The target was a YhcH/YjgK/YiaL family protein from Mucilaginibacter: MRKTFIYKLACFAILAITANTVFAQKKWTEKTAKAWAEKGEWRNGFKPKLSESVDYLQFAVQYHANKPLWDSVFTYLATTDLQNLPVGTKPISGTNAYGITTDGPLKTFDVSRWEVHEKYIDLQMVIRGKEKMGKMAPPSDAKWATPFNANSDIGFYESSLPGEYFVGDPETLLIFFPKTSHRPAIKTDDGPDRDKKIVVKVKAVPQQ

The starting design was a 72-residue minibinder: MSKKELTEDERDKNAKVLHEYQHRSQSISAEFKGLSPEEKEKRKAEAKEELRRKAKEEGGDPSTVDDFVIEF

The two are predicted to dock like this:
Amino acid sequence: MRKTFIYKLACFAILAITANTVFAQKKWTEKTAKAWAEKGEWRNGFKPKLSESVDYLQFAVQYHANKPLWDSVFTYLATTDLQNLPVGTKPISGTNAYGITTDGPLKTFDVSRWEVHEKYIDLQMVIRGKEKMGKMAPPSDAKWATPFNANSDIGFYESSLPGEYFVGDPETLLIFFPKTSHRPAIKTDDGPDRDKKIVVKVKAVPQQ
Amino acid sequence: MSKKELTEDERDKNAKVLHEYQHRSQSISAEFKGLSPEEKEKRKAEAKEELRRKAKEEGGDPSTVDDFVIEF
């Protein structure tokens, strides 16, 4: 009977040590991040697919750096009646995550500008309608209309470079990570002149 | 020059105000088509005053609005 007691104490100590070492070693590659994203462990009931524009590596890194925050965001998106969600801003987790719902006219290319954030991640989720969104790394020769300001977390620029464009719709989530610019709310060639959208801002964990 | 140093919490609150405005102003900007340059500048000035009030109410720094270019 006393030998069994000693075994149980030793087993508890070994489990505690191994758990700590496992948490310290996760590293992501493009291949492993894509596989993780495709498994859908992040979904928490959220059903729309990821746009092909999503940076899987940044997504995997950011999700695992603050899993409770991301789980709250996707649970909110999966369980909220988005169709009837009022226009305006609602917190999900204080200033760490909040949703901005809009329902209004789309822009033409000639009035749209590139925007960039450095502190917050943009989750762009079309609720009704569709829109075109540009993606580009800011060029070194960008013509800044609004220089980036850390107190607003916003900068705007114009560029002659076209960027890459993707369609957002109710079945497709787009995610724009800090320092990757986006050009949202552009009317598609065959789509409506308006859409309803929620943009979820998620505070990024700084990366070295 | 402003000597106010925002805490990280105050910066986050300030950013939230300007993020909300930016996304909502994108929808509003199409409604301003056909306005003269003078009329647009008047509307931008009015919007900046509203932003200053909102930033103050949220505990941010209203002066950050001065450098923010409002697109309509």

The site spanned several target strands and their adjoining loops. It offered nonpolar surfaces at Ile100, Val199, Ile154 and Phe156, among charged residues such as Glu115, Lys119, Asp153, Lys201 and Lys203. The binder laid its first helix across this site, with further contacts from its third helix and tail. Below, residues numbered up to 72 are the binder's, and all higher numbers are the target's. Every structure and binding effect here was computed, not measured.

Each round mutated the baseline, the best design up to that point.

## Round 1: positions 11 and 71

Glutamate in place of Arg11 and aspartate in place of Glu71 left predicted binding about the same. Position 11 exchanged a hydrogen bond to target Asn151 for a salt bridge with Lys119, but binder Glu8 lost its own bridge to that lysine, suggesting an even trade. The shorter Asp71 still paired with target Arg113. Neither mutation was kept.

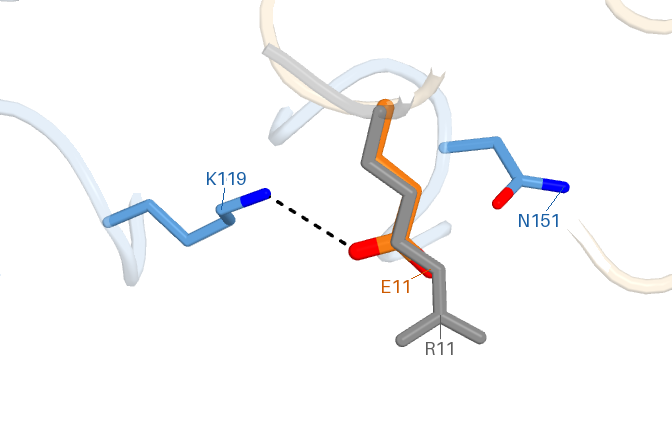
Glutamate (orange) in place of Arg11 (gray), with target Lys119 and Asn151 (blue). These views use one predicted model apiece and draw its polar contacts as dashes; the text counts only contacts that most of the models share.

## Round 2: positions 22 and 64

Asparagine in place of Gln22 and glutamate in place of Thr64 were predicted to be harmless but no help. They added hydrogen bonds to target Glu115 and Asn151, respectively. Perhaps offsetting these, position 22 lost contact with Phe156, and binder Glu71 lost its salt bridge. The baseline stayed.

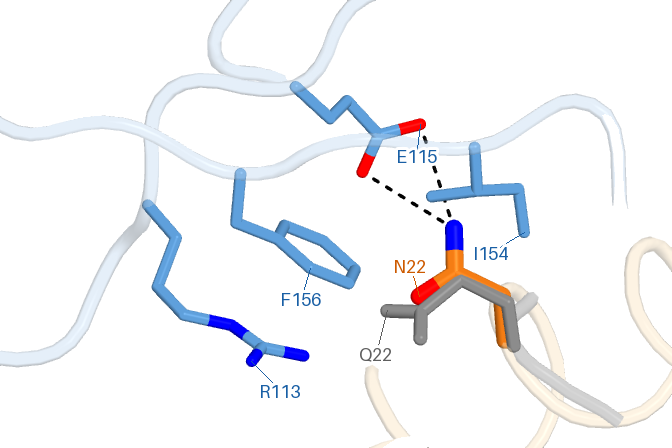
Asparagine in place of Gln22, with target Glu115, Ile154 and Phe156.

## Round 3: positions 19, 20 and 68

Asparagine in place of His19, histidine in place of Glu20 and asparagine in place of Phe68 came out far behind in the prediction and were dropped. The variant could not be placed reliably, so only the old contacts offered clues. His19 had hydrogen-bonded to target Tyr98 and Asp153, Glu20 had done so to Thr89, and Phe68 had rested against Ile154 and Phe156.

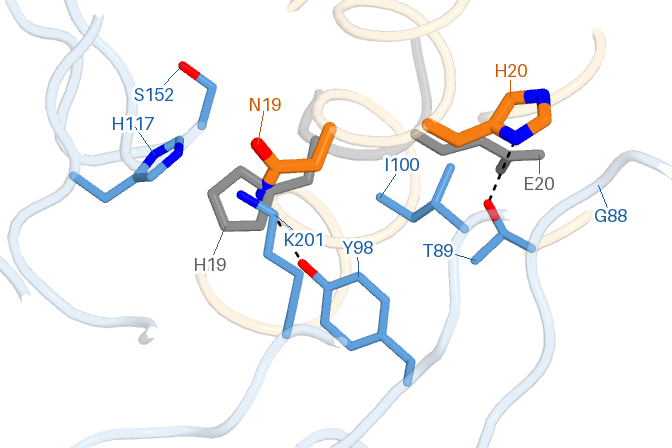
Asparagine in place of His19 and histidine in place of Glu20, with target Thr89, Tyr98 and Lys201.

## Round 4: positions 19 and 23

With asparagine in place of His19 and leucine in place of His23, the design was predicted to bind worse and was set aside. Asn19 kept the hydrogen bond to target Tyr98 but lost Tyr120, Ser152, Asp153 and Ile154. Leu23 preserved the contacts with Ile100 and Val199, making the smaller side chain at 19 the likelier cause.

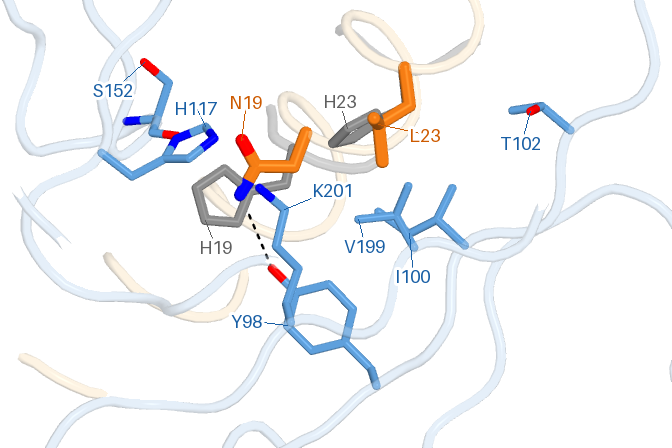
Asparagine in place of His19 and leucine in place of His23, with target Tyr98, Ile100 and Val199.

## Round 5: positions 8, 23 and 30

Lysine in place of Glu8, asparagine in place of His23 and glycine in place of Ala30 were expected to hurt badly and were discarded. No dependable complex emerged. Plausibly, lysine repelled Glu8's former partners, target Lys119 and Lys203, while asparagine suited the nonpolar Ile100 and Val199 poorly and glycine loosened the helix.

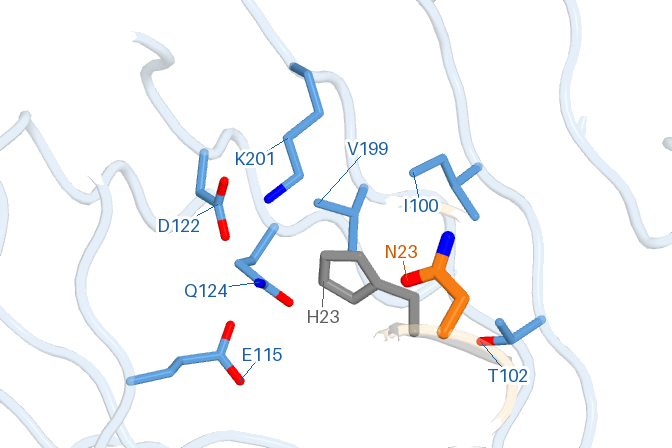
Asparagine in place of His23, overlaid on the baseline pose, with target Ile100 and Val199.

## Round 6: positions 30 and 64

Valine in place of both Ala30 and Thr64 was predicted to strengthen binding. Val30 kept alanine's contact with target Pro105 and also reached Lys107, while binder Ser27 settled against Pro105. Val64 touched Asn151, as threonine had. Fuller packing around the proline may explain the gain, though neither mutation was tested alone. Both entered the baseline.

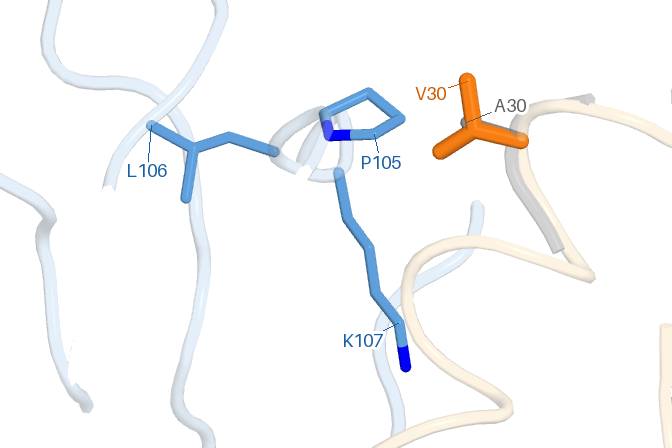
Valine in place of Ala30, with target Pro105, Leu106 and Lys107.

## Round 7: positions 11, 15 and 23

Aspartate in place of Arg11, phenylalanine in place of Ala15 and asparagine in place of His23 were predicted to weaken binding greatly. Where alanine had only grazed the target, Phe15 lay against Lys119, Tyr120 and Asn151 through Asp153. However, Asp11 found no steady partner, position 23 lost a hydrogen bond it made to Lys201 in this baseline, and binder Glu8 and Asp12 lost their bridges to Lys119. These losses may have outweighed the packing, and nothing was kept.

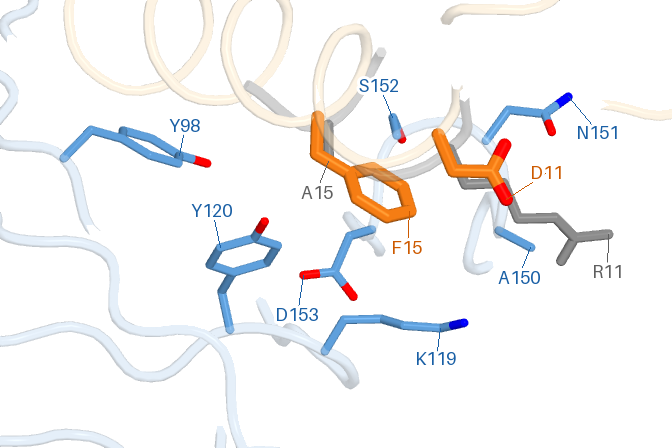
Phenylalanine in place of Ala15 and aspartate in place of Arg11, with target Lys119, Tyr120 and Asn151.

## Round 8: positions 18 and 22

Methionine in place of Leu18 and glutamate in place of Gln22 came out about level in the prediction, so the baseline stood. Met18 touched target Ser152, like leucine. Glu22 gained a salt bridge with Lys201 and a hydrogen bond to His117, but repulsion from nearby Glu115 and Asp122 may have cancelled the benefit.

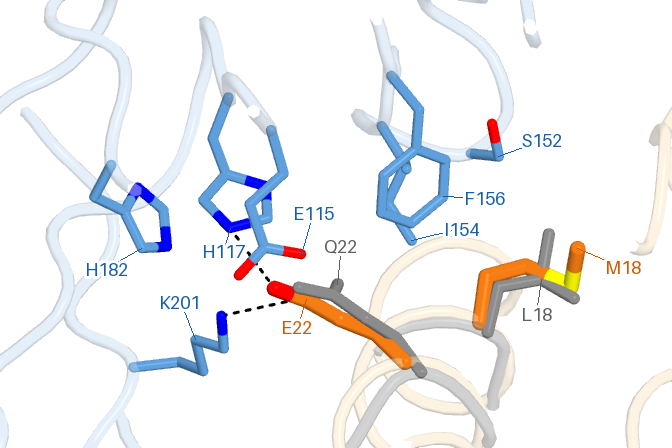
Glutamate in place of Gln22 and methionine in place of Leu18, with target Glu115, His117, Ser152 and Lys201.

## Round 9: positions 15 and 22

Leucine in place of Ala15 and lysine in place of Gln22 were predicted to be harmful and were not retained. Leu15 met target Lys119 and Tyr120, and Lys22 formed a salt bridge with Glu115. Between them on the helix, though, binder His19 lost a hydrogen bond to Asp153 and its packing against Asp153 and Ile154. The new contacts apparently came at a neighbor's expense.

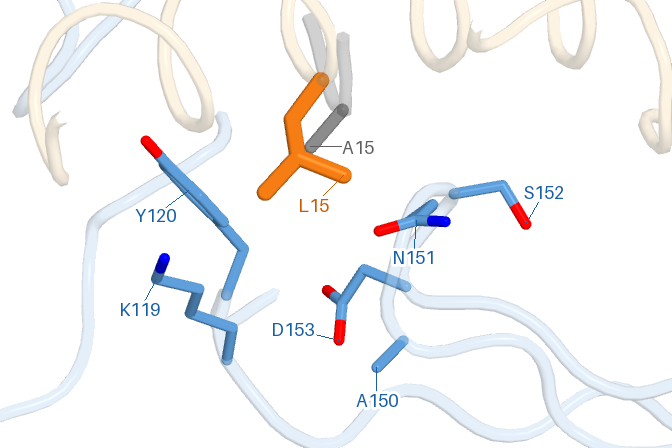
Leucine in place of Ala15, with target Lys119, Tyr120 and Asp153.

## Round 10: positions 11, 14 and 26

A variant with lysine in place of Arg11, serine in place of Asn14 and leucine in place of Gln26 fell far behind in the prediction and was dropped. Its placement was uncertain. Gln26 had lain against target Lys107 and Ala185, and the other two had only brushed the surface, so the contacts did not explain so large a loss.

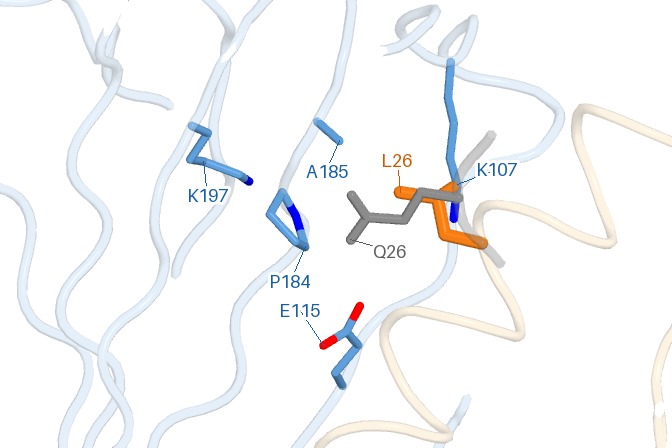
Leucine in place of Gln26, overlaid on the baseline pose, with target Lys107 and Ala185.

## Round 11: positions 23, 69 and 71

Leucine in place of His23, isoleucine in place of Val69 and aspartate in place of Glu71 were together expected to help, and all joined the baseline. Leu23 gave up the hydrogen bond to target Lys201 but offered Ile100 and Val199 a wholly nonpolar partner, plausibly a better match. Ile69 stayed on Thr146, and Asp71 formed a salt bridge with Arg113, which Glu71 had scarcely reached in the preceding baseline.

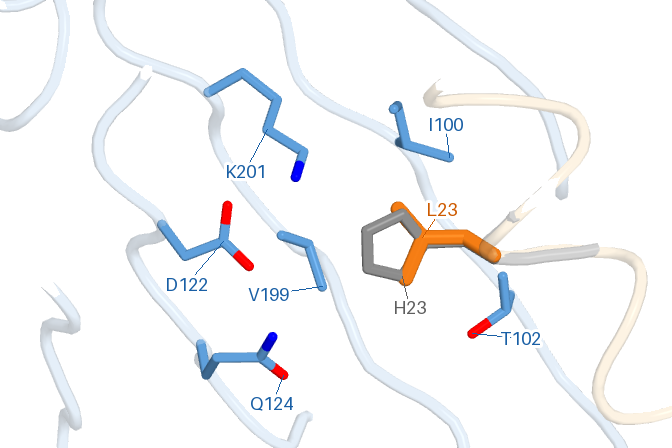
Leucine in place of His23, with target Ile100, Val199 and Lys201.

## Round 12: positions 16, 19 and 22

With histidine in place of Lys16 and methionine in place of both His19 and Gln22, the design was predicted to bind far worse. His16 still touched target Tyr98, but the methionines did not replace the hydrogen bonds from His19 to Tyr98 and Asp153, or from Gln22 to Glu115. The binder shifted, and its Asp12 lost the bridge to Lys119, suggesting that those bonds had helped align the helix. The baseline held.

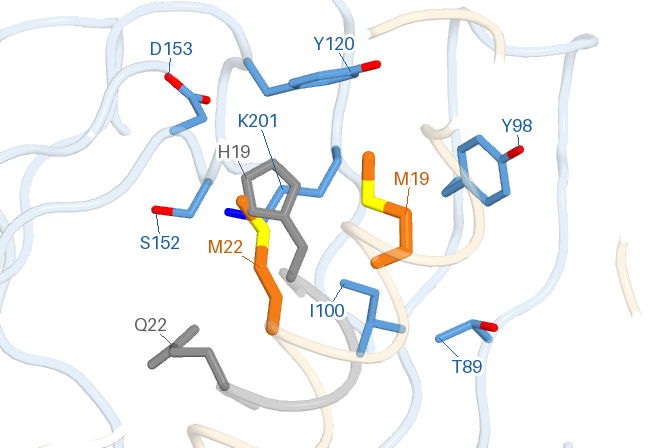
Methionine in place of His19 and Gln22, with target Tyr98, Asp153 and Lys201.

## Round 13: positions 8, 19 and 26

Tryptophan in place of Glu8, methionine in place of His19 and glutamate in place of Gln26 were predicted to be very harmful and were discarded. The modelled complex was too uncertain to interpret. Removing His19's hydrogen-bonding ring was again a suspect, as was losing the charge that paired Glu8 with target Lys203.

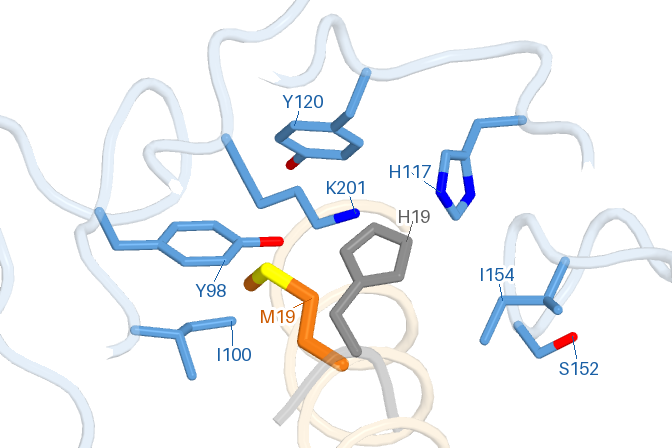
Methionine in place of His19, overlaid on the baseline pose, with target Tyr98, Tyr120 and Ile154.

## Round 14: positions 11 and 16

Lysine in place of Arg11 and leucine in place of Lys16 made little difference to predicted binding and were not adopted. Lys11 rested on target Asn151, and Leu16 reached Thr89 as well as Tyr98. Binder Glu8 lost its salt bridge to Lys203, possibly balancing the added packing.

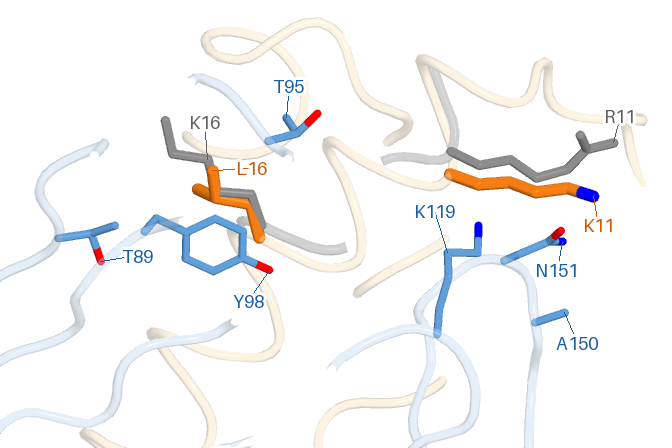
Leucine in place of Lys16 and lysine in place of Arg11, with target Thr89, Tyr98 and Asn151.

## Round 15: positions 16, 20 and 23

Leucine in place of Lys16, arginine in place of Glu20 and methionine in place of Leu23 were expected to hurt severely and were left behind. Arg20 lost glutamate's hydrogen bond to target Thr89 and made only glancing contact, while Met23 kept Ile100 and Val199 and added Thr102. Since Leu16 had just been tolerated, position 20 seemed the likeliest cause.

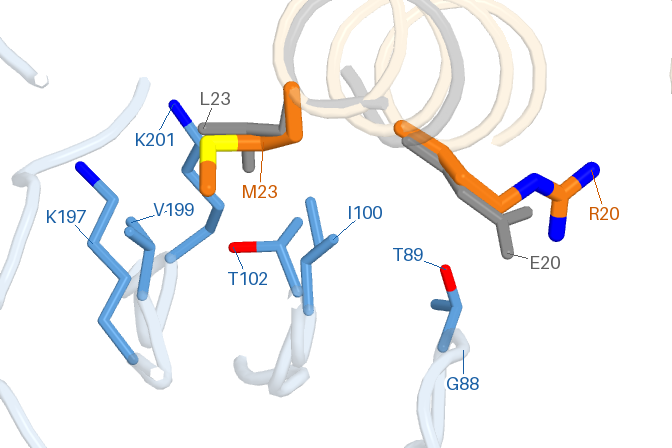
Methionine in place of Leu23 and arginine in place of Glu20, with target Thr89, Ile100 and Val199.

## Round 16: positions 15, 22 and 26

Phenylalanine in place of Ala15, glutamate in place of Gln22 and asparagine in place of Gln26 came out ahead in the prediction and were kept. Phe15 covered target Lys119, Tyr120 and Asn151 through Asp153, a surface alanine had hardly used. Glu22 engaged Lys201 and His117 despite the nearby acids, and Asn26 added a hydrogen bond to Lys107 and contact with Ala185. Binder Asp12 lost its bridge to Lys119. Phe15 and Glu22 had each appeared in variants that brought no gain, so the accompanying residues probably mattered.

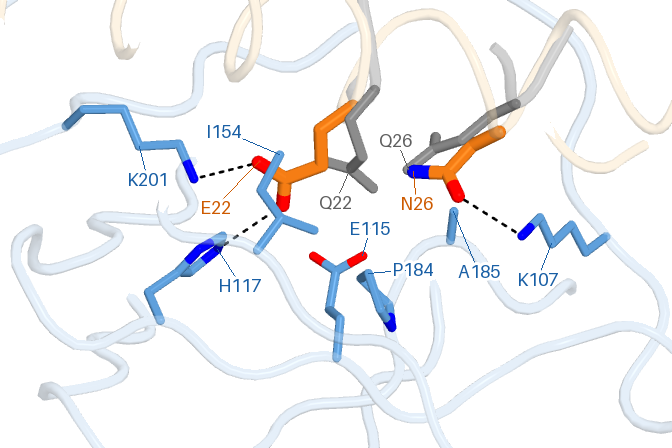
Glutamate in place of Gln22 and asparagine in place of Gln26, with target Lys107, His117 and Lys201.

## The design and its lessons

The best design combined the mutations of rounds 6, 11 and 16 and was predicted to bind far better than the start, with a confidently modelled interface: MSKKELTEDERDKNFKVLHEYELRSNSISVEFKGLSPEEKEKRKAEAKEELRRKAKEEGGDPSVVDDFIIDF

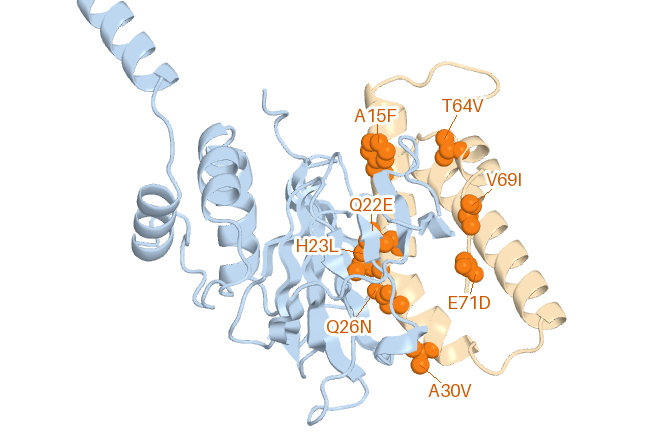
The final complex, with the target pale blue, the binder pale orange and the mutated side chains as orange spheres.

The predictions favored an interface carried by the binder's first helix, with histidine at 19 hydrogen-bonding to target Tyr98 and Asp153. Around it they favored acids at 8 and 12 for Lys203, glutamate at 20 for Thr89, leucine at 23 for Ile100 and Val199, and valine at 30 for Pro105 and Lys107. An aromatic ring at 15, glutamate at 22 and a short amide at 26 were favored as a set. Outside that helix, nonpolar residues at 64, 68 and 69 and an acid at 71, facing Arg113, completed the interface.

The predictions argued against asparagine or methionine at 19, asparagine at 23, and positive charges at 8, 20 or 22. Every variant carrying one of these fell behind, although each was tested only alongside other mutations.